# Designing a nanobody against an AsnC/Lrp ligand-binding domain

The target is an AsnC/Lrp ligand-binding domain-containing protein, annotated as a transcription regulator, from unclassified Acidobacteriota. The sequence used here may represent just one domain.

Target sequence: MVEAYIFVHIRPGWAKKIVRELAELEEVATVHGCWGRPDIIAFVKVADMKKLRELVLQRFHRVEGIESTDTHIVVEL

The site includes an acidic stretch running from helix through loop into strand (Ala23 to Ala29, with Glu24, Glu26 and Glu27). Beside it lie the helical residues Lys51, Glu54, Gln58, Arg59 and Arg62. The binder is a 115-residue nanobody, numbered sequentially rather than by an antibody scheme.

Starting nanobody: QVQLVESGGGLVQAGGSLRLSCAASGFTVSDRNMYWYRQAPGKEREWVAAIFSDGDDTEYADSVKGRFTISRDNAKNTVYLQMNSLKPEDTAVYYCYVYIGQRYWGQGTQVTVSA

Computed backbone of the complex, before any changes:
Amino acid sequence: MVEAYIFVHIRPGWAKKIVRELAELEEVATVHGCWGRPDIIAFVKVADMKKLRELVLQRFHRVEGIESTDTHIVVEL
Amino acid sequence: QVQLVESGGGLVQAGGSLRLSCAASGFTVSDRNMYWYRQAPGKEREWVAAIFSDGDDTEYADSVKGRFTISRDNAKNTVYLQMNSLKPEDTAVYYCYVYIGQRYWGQGTQVTVSA
């Protein structure tokens, strides 16, 4: 199990649509629009690093209005 | 009420093919993004394929790309997963999935690929 926070930067005016589309992904445990930077933060759970890469590159970046993402992988301390 | 029923699973030798069906009721499959997931014994559920409501666009997990094809027949309100060149690591229960304000799963259909 790999957990990560994905910081999402979006085209202005697209937040509601993008939050809804990301929320339907089973791997997305929570997703919220934010004041400030980033525009959206999503908490995701995937089986491994390959699945994380797939989620970001094939699923998140396919969503219209997403301009960029930054992935912050959760570490156990 | 929303219901998804998978069928078409079975035992097949490596290199073989199967077609899975997901019969949907309570909504129109062309109005929603539809997804296949799978879960192997002792493993977490993983995404396999998606078909999007705004046309015929599809996406695939890297492990199945080029071998699996997701499609739908709107007249039958059914989503398909054509699985070719099957491998033992494709052995899993396959689930149909849709999100309509909440998550809906089918009961799953078992696919077993023998060496």
């Amino acid at each position: 199990m790999v957990e990560a926070y994905i910081f999402v930067h979006i085209r202005p005016g697209w937040a509601k649509k993008i939050v809804r589309e990301l929320a339907e992904l089973e791997e997305v445990a929570t997703v919220h629009g934010c004041w400030g930077r980033p525009d959206i933060i999503a908490f995701v759970k995937v089986a491994d690093m390959k699945k994380l890469r797939e989620l970001v590159l094939q699923r998140f970046h396919r969503v219209e209005g997403i301009e960029s993402t930054d992935t912050h992988i959760v570490v156990e301390l | 009420q929303v219901q998804l029923v998978e069928s078409g699973g079975g035992l097949v030798q490596a290199g073989g093919s199967l077609r899975l069906s997901c019969a949907a009721s309570g909504f129109t499959v062309s109005d929603r993004n539809m997804y296949w997931y799978r879960q192997a014994p002792g493993k977490e559920r993983e995404w396999v394929a998606a078909i999007f409501s705004d046309g015929d666009d599809t996406e695939y997990a890297d492990s199945v790309k080029g071998r699996f094809t997701i499609s739908r027949d709107n007249a039958k309100n059914t989503v398909y997963l054509q699985m070719n060149s099957l491998k033992p690591e494709d052995t899993a229960v396959y689930y149909c999935y849709v999100y309509i304000g909440q998550r809906y799963w089918g009961q799953g259909t078992q696919v077993t690929v023998s060496a």

Each round makes one replacement in the template, meaning the best design so far. All structures and binding outcomes here are predictions, with no affinity measurements behind them.

## Round 1: Asn33Thr

Can threonine stand in for CDR1's Asn33, which hydrogen-bonds to the target's Glu24? The predicted effect is negative. The variant has no reliable binding pose, perhaps because the shorter, branched threonine cannot reach the carboxylate as asparagine does.

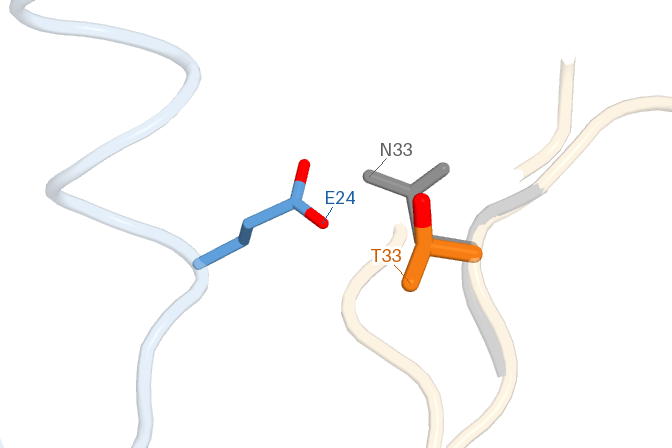
Asn33Thr overlaid on the template's pose near Glu24, with the old side chain gray, the new one orange and target residues blue. Dashes in these pictures mark polar contacts in a single prediction; the text counts only contacts that most of the models share.

## Round 2: Tyr97Gly

Tyr97, in CDR3, hydrogen-bonds to the backbone of the target's Glu24. What happens without its side chain? Glycine is predicted to weaken binding. The complex can no longer be modelled with confidence, plausibly because both the bond and the ring's bulk are gone.

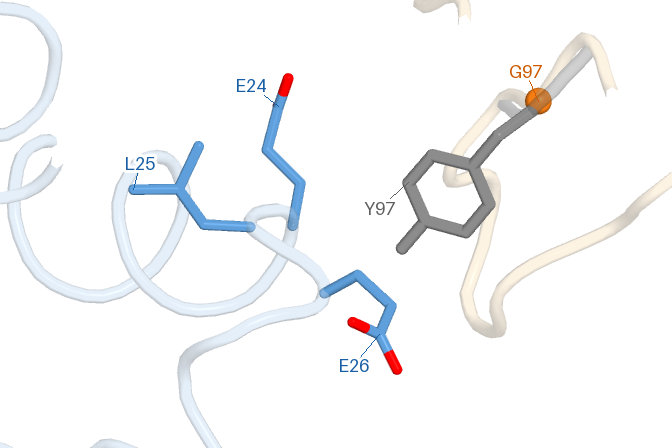
Tyr97Gly overlaid on the template's pose near target residues Glu24, Leu25 and Glu26.

## Round 3: Phe52Tyr

In CDR2, Phe52 rests against the target's Arg62. What does adding a hydroxyl do? It is expected to enhance affinity, and Tyr52 joins the template. The new ring lies against the same arginine, so the contacts do not explain the gain. A more polar ring may simply suit this charged neighbor.

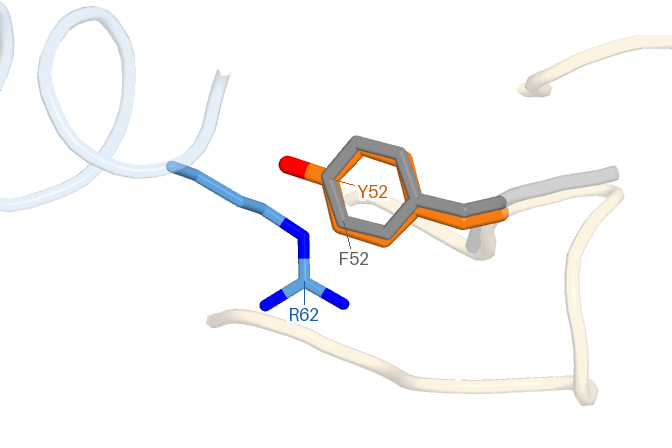
Phe52Tyr beside the target's Arg62.

## Round 4: Arg103Met

The template's Arg103, in CDR3, hydrogen-bonds to the target backbone at Leu25, Glu26 and Val28 and leans on Glu26. Will methionine serve? The predicted effect is strongly negative, and no dependable pose emerges. Methionine is long and flexible too, but it probably lacks what this acidic loop needs: hydrogen-bond donors and a positive charge.

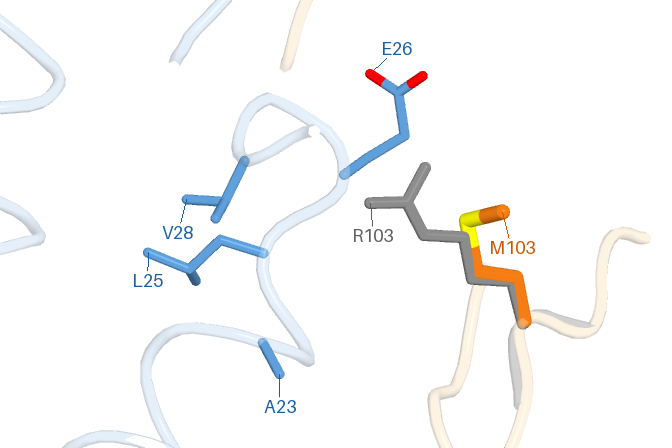
Arg103Met overlaid on the template's pose near target residues Ala23, Leu25, Glu26 and Val28.

## Round 5: Tyr97Trp

In the current template, Tyr97 bonds to the target's Glu24 backbone and also sits against Glu26. How does a larger aromatic fare? Tryptophan is expected to reduce affinity sharply. The nanobody's placement becomes uncertain, suggesting that the wider ring cannot reproduce tyrosine's fit or put a donor in the same spot.

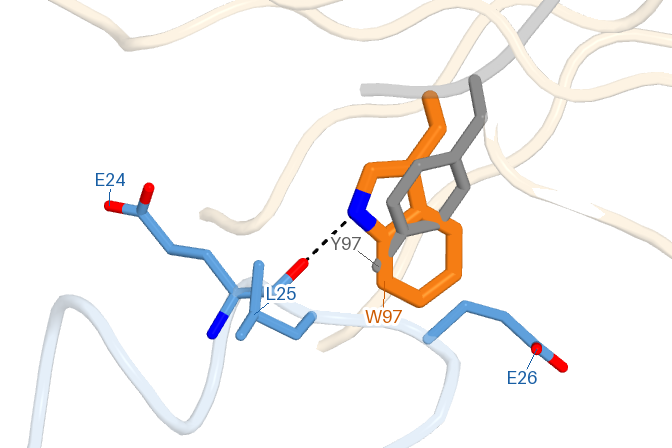
Tyr97Trp beside the target's Glu24, Leu25 and Glu26.

## Round 6: Tyr52Leu

Could leucine take over Tyr52's contact with the target's Arg62? This replacement is predicted to weaken binding greatly and leaves no convincing pose. Arginine's flat, charged end often stacks on aromatic rings, and a branched aliphatic side chain is probably a poor substitute.

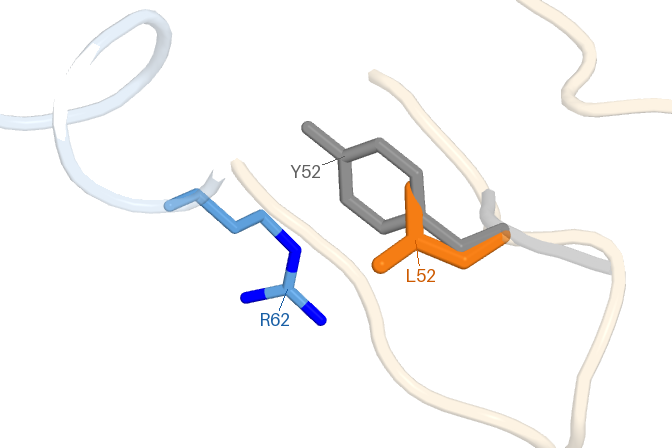
Tyr52Leu overlaid on the template's pose near the target's Arg62.

## Round 7: Glu59Leu

The binder's Glu59, in CDR2, only grazes the target's Gln58, Arg59 and Arg62. What comes of trading it for leucine? The predicted effect is positive, so Leu59 is carried forward. It settles against the target's Gln58 and Arg59. Both have nonpolar carbons beneath their polar tips, and covering these seems more useful than offering a charge that hardly engages.

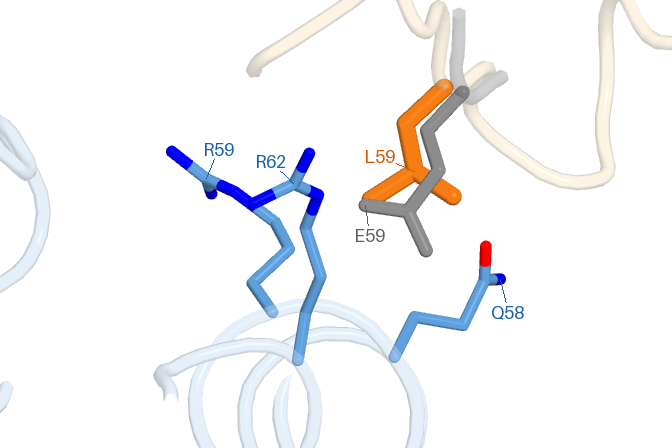
Glu59Leu beside the target's Gln58, Arg59 and Arg62.

## Round 8: Tyr52Trp

Tyr52 still lies against the target's Arg62, so how does tryptophan compare? A large drop in affinity is expected, and the modelled binding mode becomes unreliable. Given the results for phenylalanine, tyrosine and leucine, the position appears to favor a single aromatic ring. The fused rings may be too bulky.

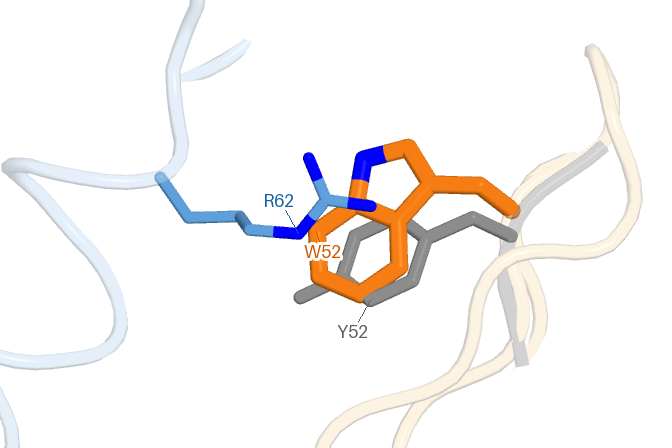
Tyr52Trp beside the target's Arg62.

## Round 9: Tyr97Phe

What if Tyr97, bonded to the target's Glu24 backbone and touching Glu26, loses only its hydroxyl? Phenylalanine is predicted to weaken binding. The ring stays against Glu26, but the hydrogen bond disappears. This suggests a division of labor, with the ring supporting the pose and the hydroxyl adding a useful anchor.

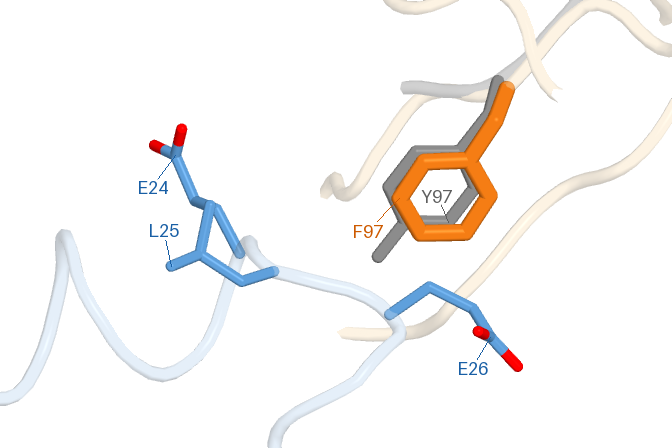
Tyr97Phe beside the target's Glu24, Leu25 and Glu26.

## Round 10: Tyr35Ile

Tyr35, in CDR1, hydrogen-bonds to the target's Glu24 and contacts Leu25. Is isoleucine a match for that leucine? The predicted effect is markedly negative, with no trustworthy pose. Although hydrophobic, isoleucine is shorter and branches near the backbone, so it may not fill the space the ring occupied.

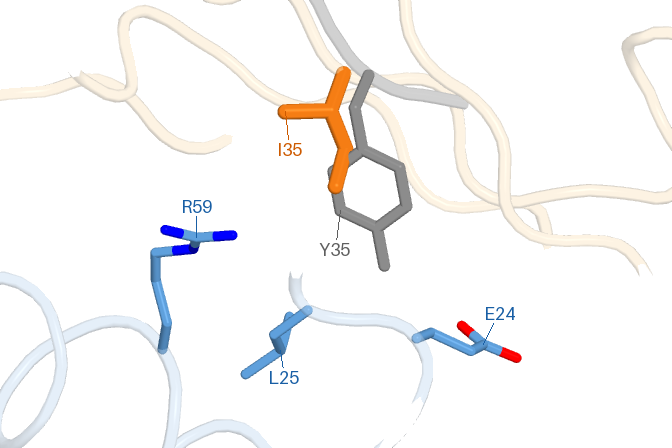
Tyr35Ile beside the target's Glu24, Leu25 and Arg59.

## Round 11: Gly101Ile

CDR3's Gly101 makes no consistent contact with the target. What does an isoleucine do there? It is expected to reduce affinity. It finds no lasting partner either, so contacts offer no explanation. The loop may rely on backbone angles that glycine adopts more easily.

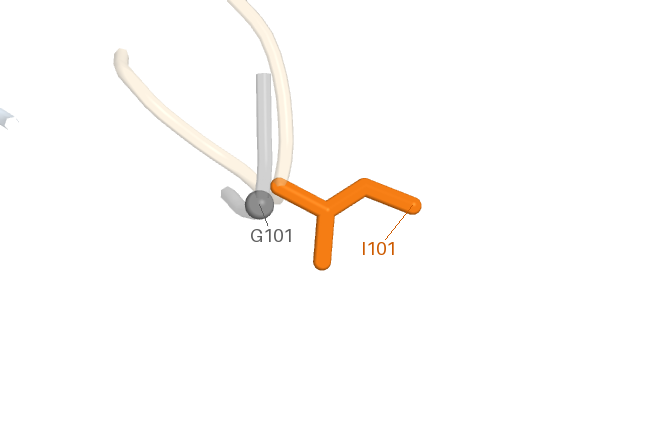
Gly101Ile, with no target residue close enough to be drawn.

## Round 12: Asn33Lys

Would lysine's positive charge suit the target's Glu24, the hydrogen-bond partner of Asn33? The replacement is predicted to weaken binding substantially, and no clear pose is found. Lysine may overshoot where threonine fell short, which would make geometry more important here than opposite charge.

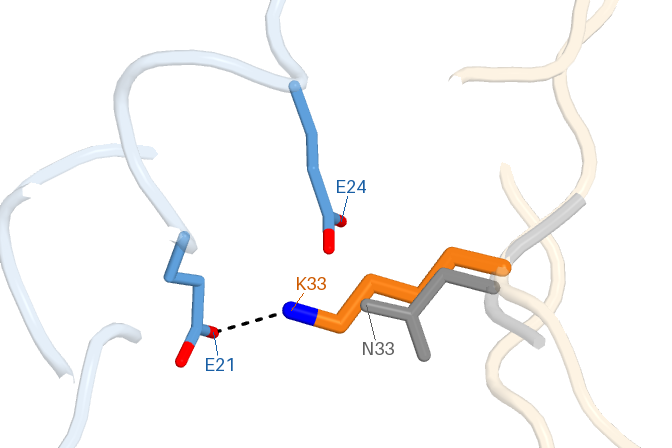
Asn33Lys beside the target's Glu21 and Glu24.

## Round 13: Tyr97Leu

How does leucine do in place of Tyr97, which engages the target's Glu24 backbone and Glu26? Affinity is expected to fall steeply. The pose is now doubtful, whereas phenylalanine retained one, so hydrophobicity alone seems unable to replace the flat ring.

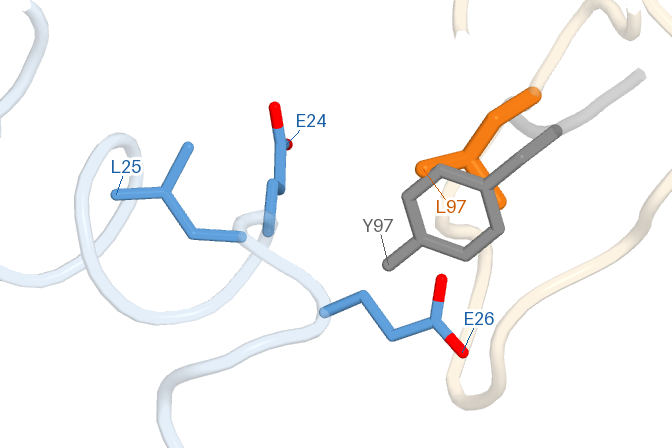
Tyr97Leu beside the target's Glu24, Leu25 and Glu26.

## Round 14: Arg103Tyr

Arg103 touches the target's Glu26 and bonds to the backbone of Leu25, Glu26 and Val28. Can tyrosine, also a hydrogen-bond donor, fill that role? The predicted effect is heavily negative, and the nanobody cannot be placed reliably. An uncharged hydroxyl on a rigid ring probably cannot imitate arginine's fan of donors.

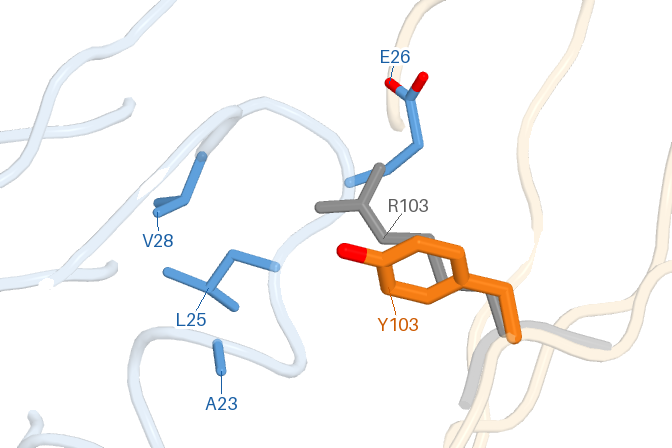
Arg103Tyr overlaid on the template's pose near target residues Ala23, Leu25, Glu26 and Val28.

## Round 15: Tyr35Phe

Tyr35 bonds to the target's Glu24 and rests on Leu25. What does removing its hydroxyl change? This is predicted to strengthen binding, and Phe35 enters the template. The ring keeps its Leu25 contact, while the Glu24 bond is lost, as is the bond from the binder's Arg103 to the Leu25 backbone.

Lost contacts do not account for a gain. Possibly the hydroxyl cost more to bury than its bond repaid. Together with the isoleucine result, this points to the ring as the important part.

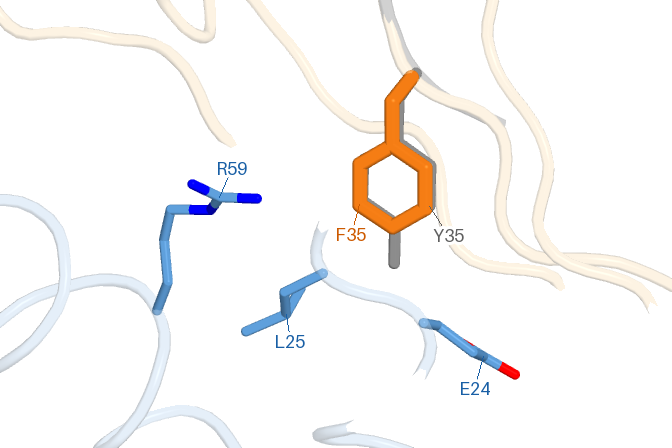
Tyr35Phe beside the target's Glu24, Leu25 and Arg59.

## Round 16: Tyr97Asn

Can asparagine's amide take on Tyr97's bond to the target's Glu24 backbone and its contact with Glu26? It is expected to reduce affinity considerably, and no credible pose results. The amide is probably too short and offers no ring. Glycine also lacks both features, and the contacts do not reveal why its penalty was milder.

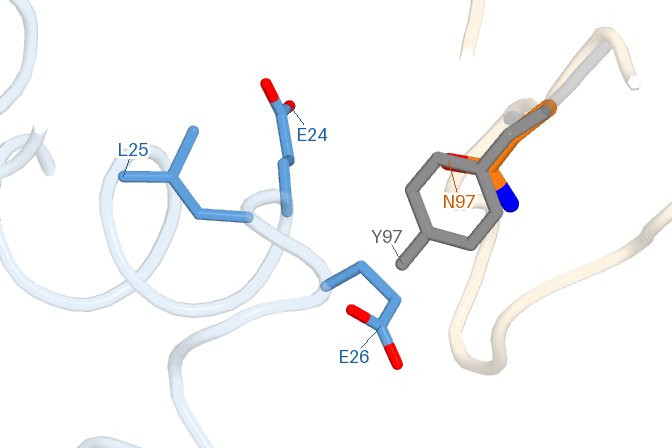
Tyr97Asn beside the target's Glu24, Leu25 and Glu26.

## The resulting design: Tyr35Phe + Phe52Tyr + Glu59Leu

The best design overall is the template from round 15. It is predicted to bind much more strongly than the starting nanobody, although confidence in its modelled interface is only moderate.

Final nanobody: QVQLVESGGGLVQAGGSLRLSCAASGFTVSDRNMFWYRQAPGKEREWVAAIYSDGDDTLYADSVKGRFTISRDNAKNTVYLQMNSLKPEDTAVYYCYVYIGQRYWGQGTQVTVSA

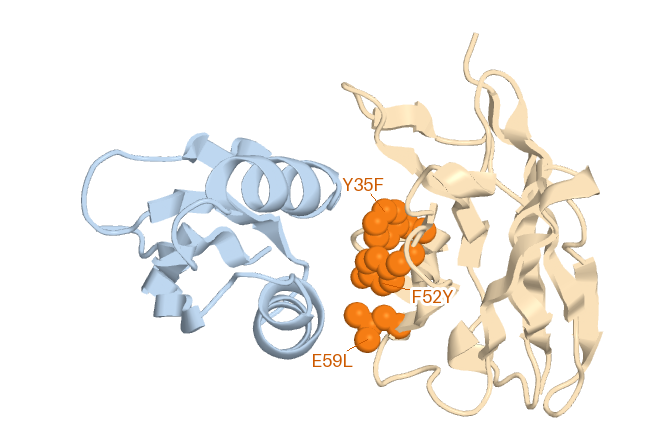
The whole final complex, with the target pale blue, the binder pale orange and the side chains changed by Tyr35Phe + Phe52Tyr + Glu59Leu as orange spheres.

## What this target wants from a binder

Along the target's acidic stretch, the predictions favor precisely placed hydrogen-bond donors. These are the binder's Asn33 for the Glu24 side chain, Tyr97 for the Glu24 backbone, and Arg103 for the Glu26 and Val28 backbone. In the final model Arg103 also forms a salt bridge with Glu26. Every alternative tried at these positions is expected to reduce affinity.

Elsewhere they favor well-shaped packing: Phe35 on the target's Leu25, Tyr52 on Arg62, and Leu59 on Gln58 and Arg59. Hydroxyls have to be judged site by site, since the predictions prefer one at binder positions 52 and 97 but not at 35.

Other binder residues complete the modelled interface, though no round tests them. Tyr37 bonds to the target's Glu26, Glu27 and Arg59. Trp47, Tyr99 and Trp105 add aromatic contacts, Glu46 pairs with the target's Lys51, and Asp54 and Asp57 pair with its Arg62.

The predictions argue against aliphatic side chains in place of the rings at 35, 52 and 97, against tryptophan at 52 or 97, and against isoleucine for Gly101. They also discourage giving up Arg103, or putting lysine at 33 merely because the target nearby is acidic.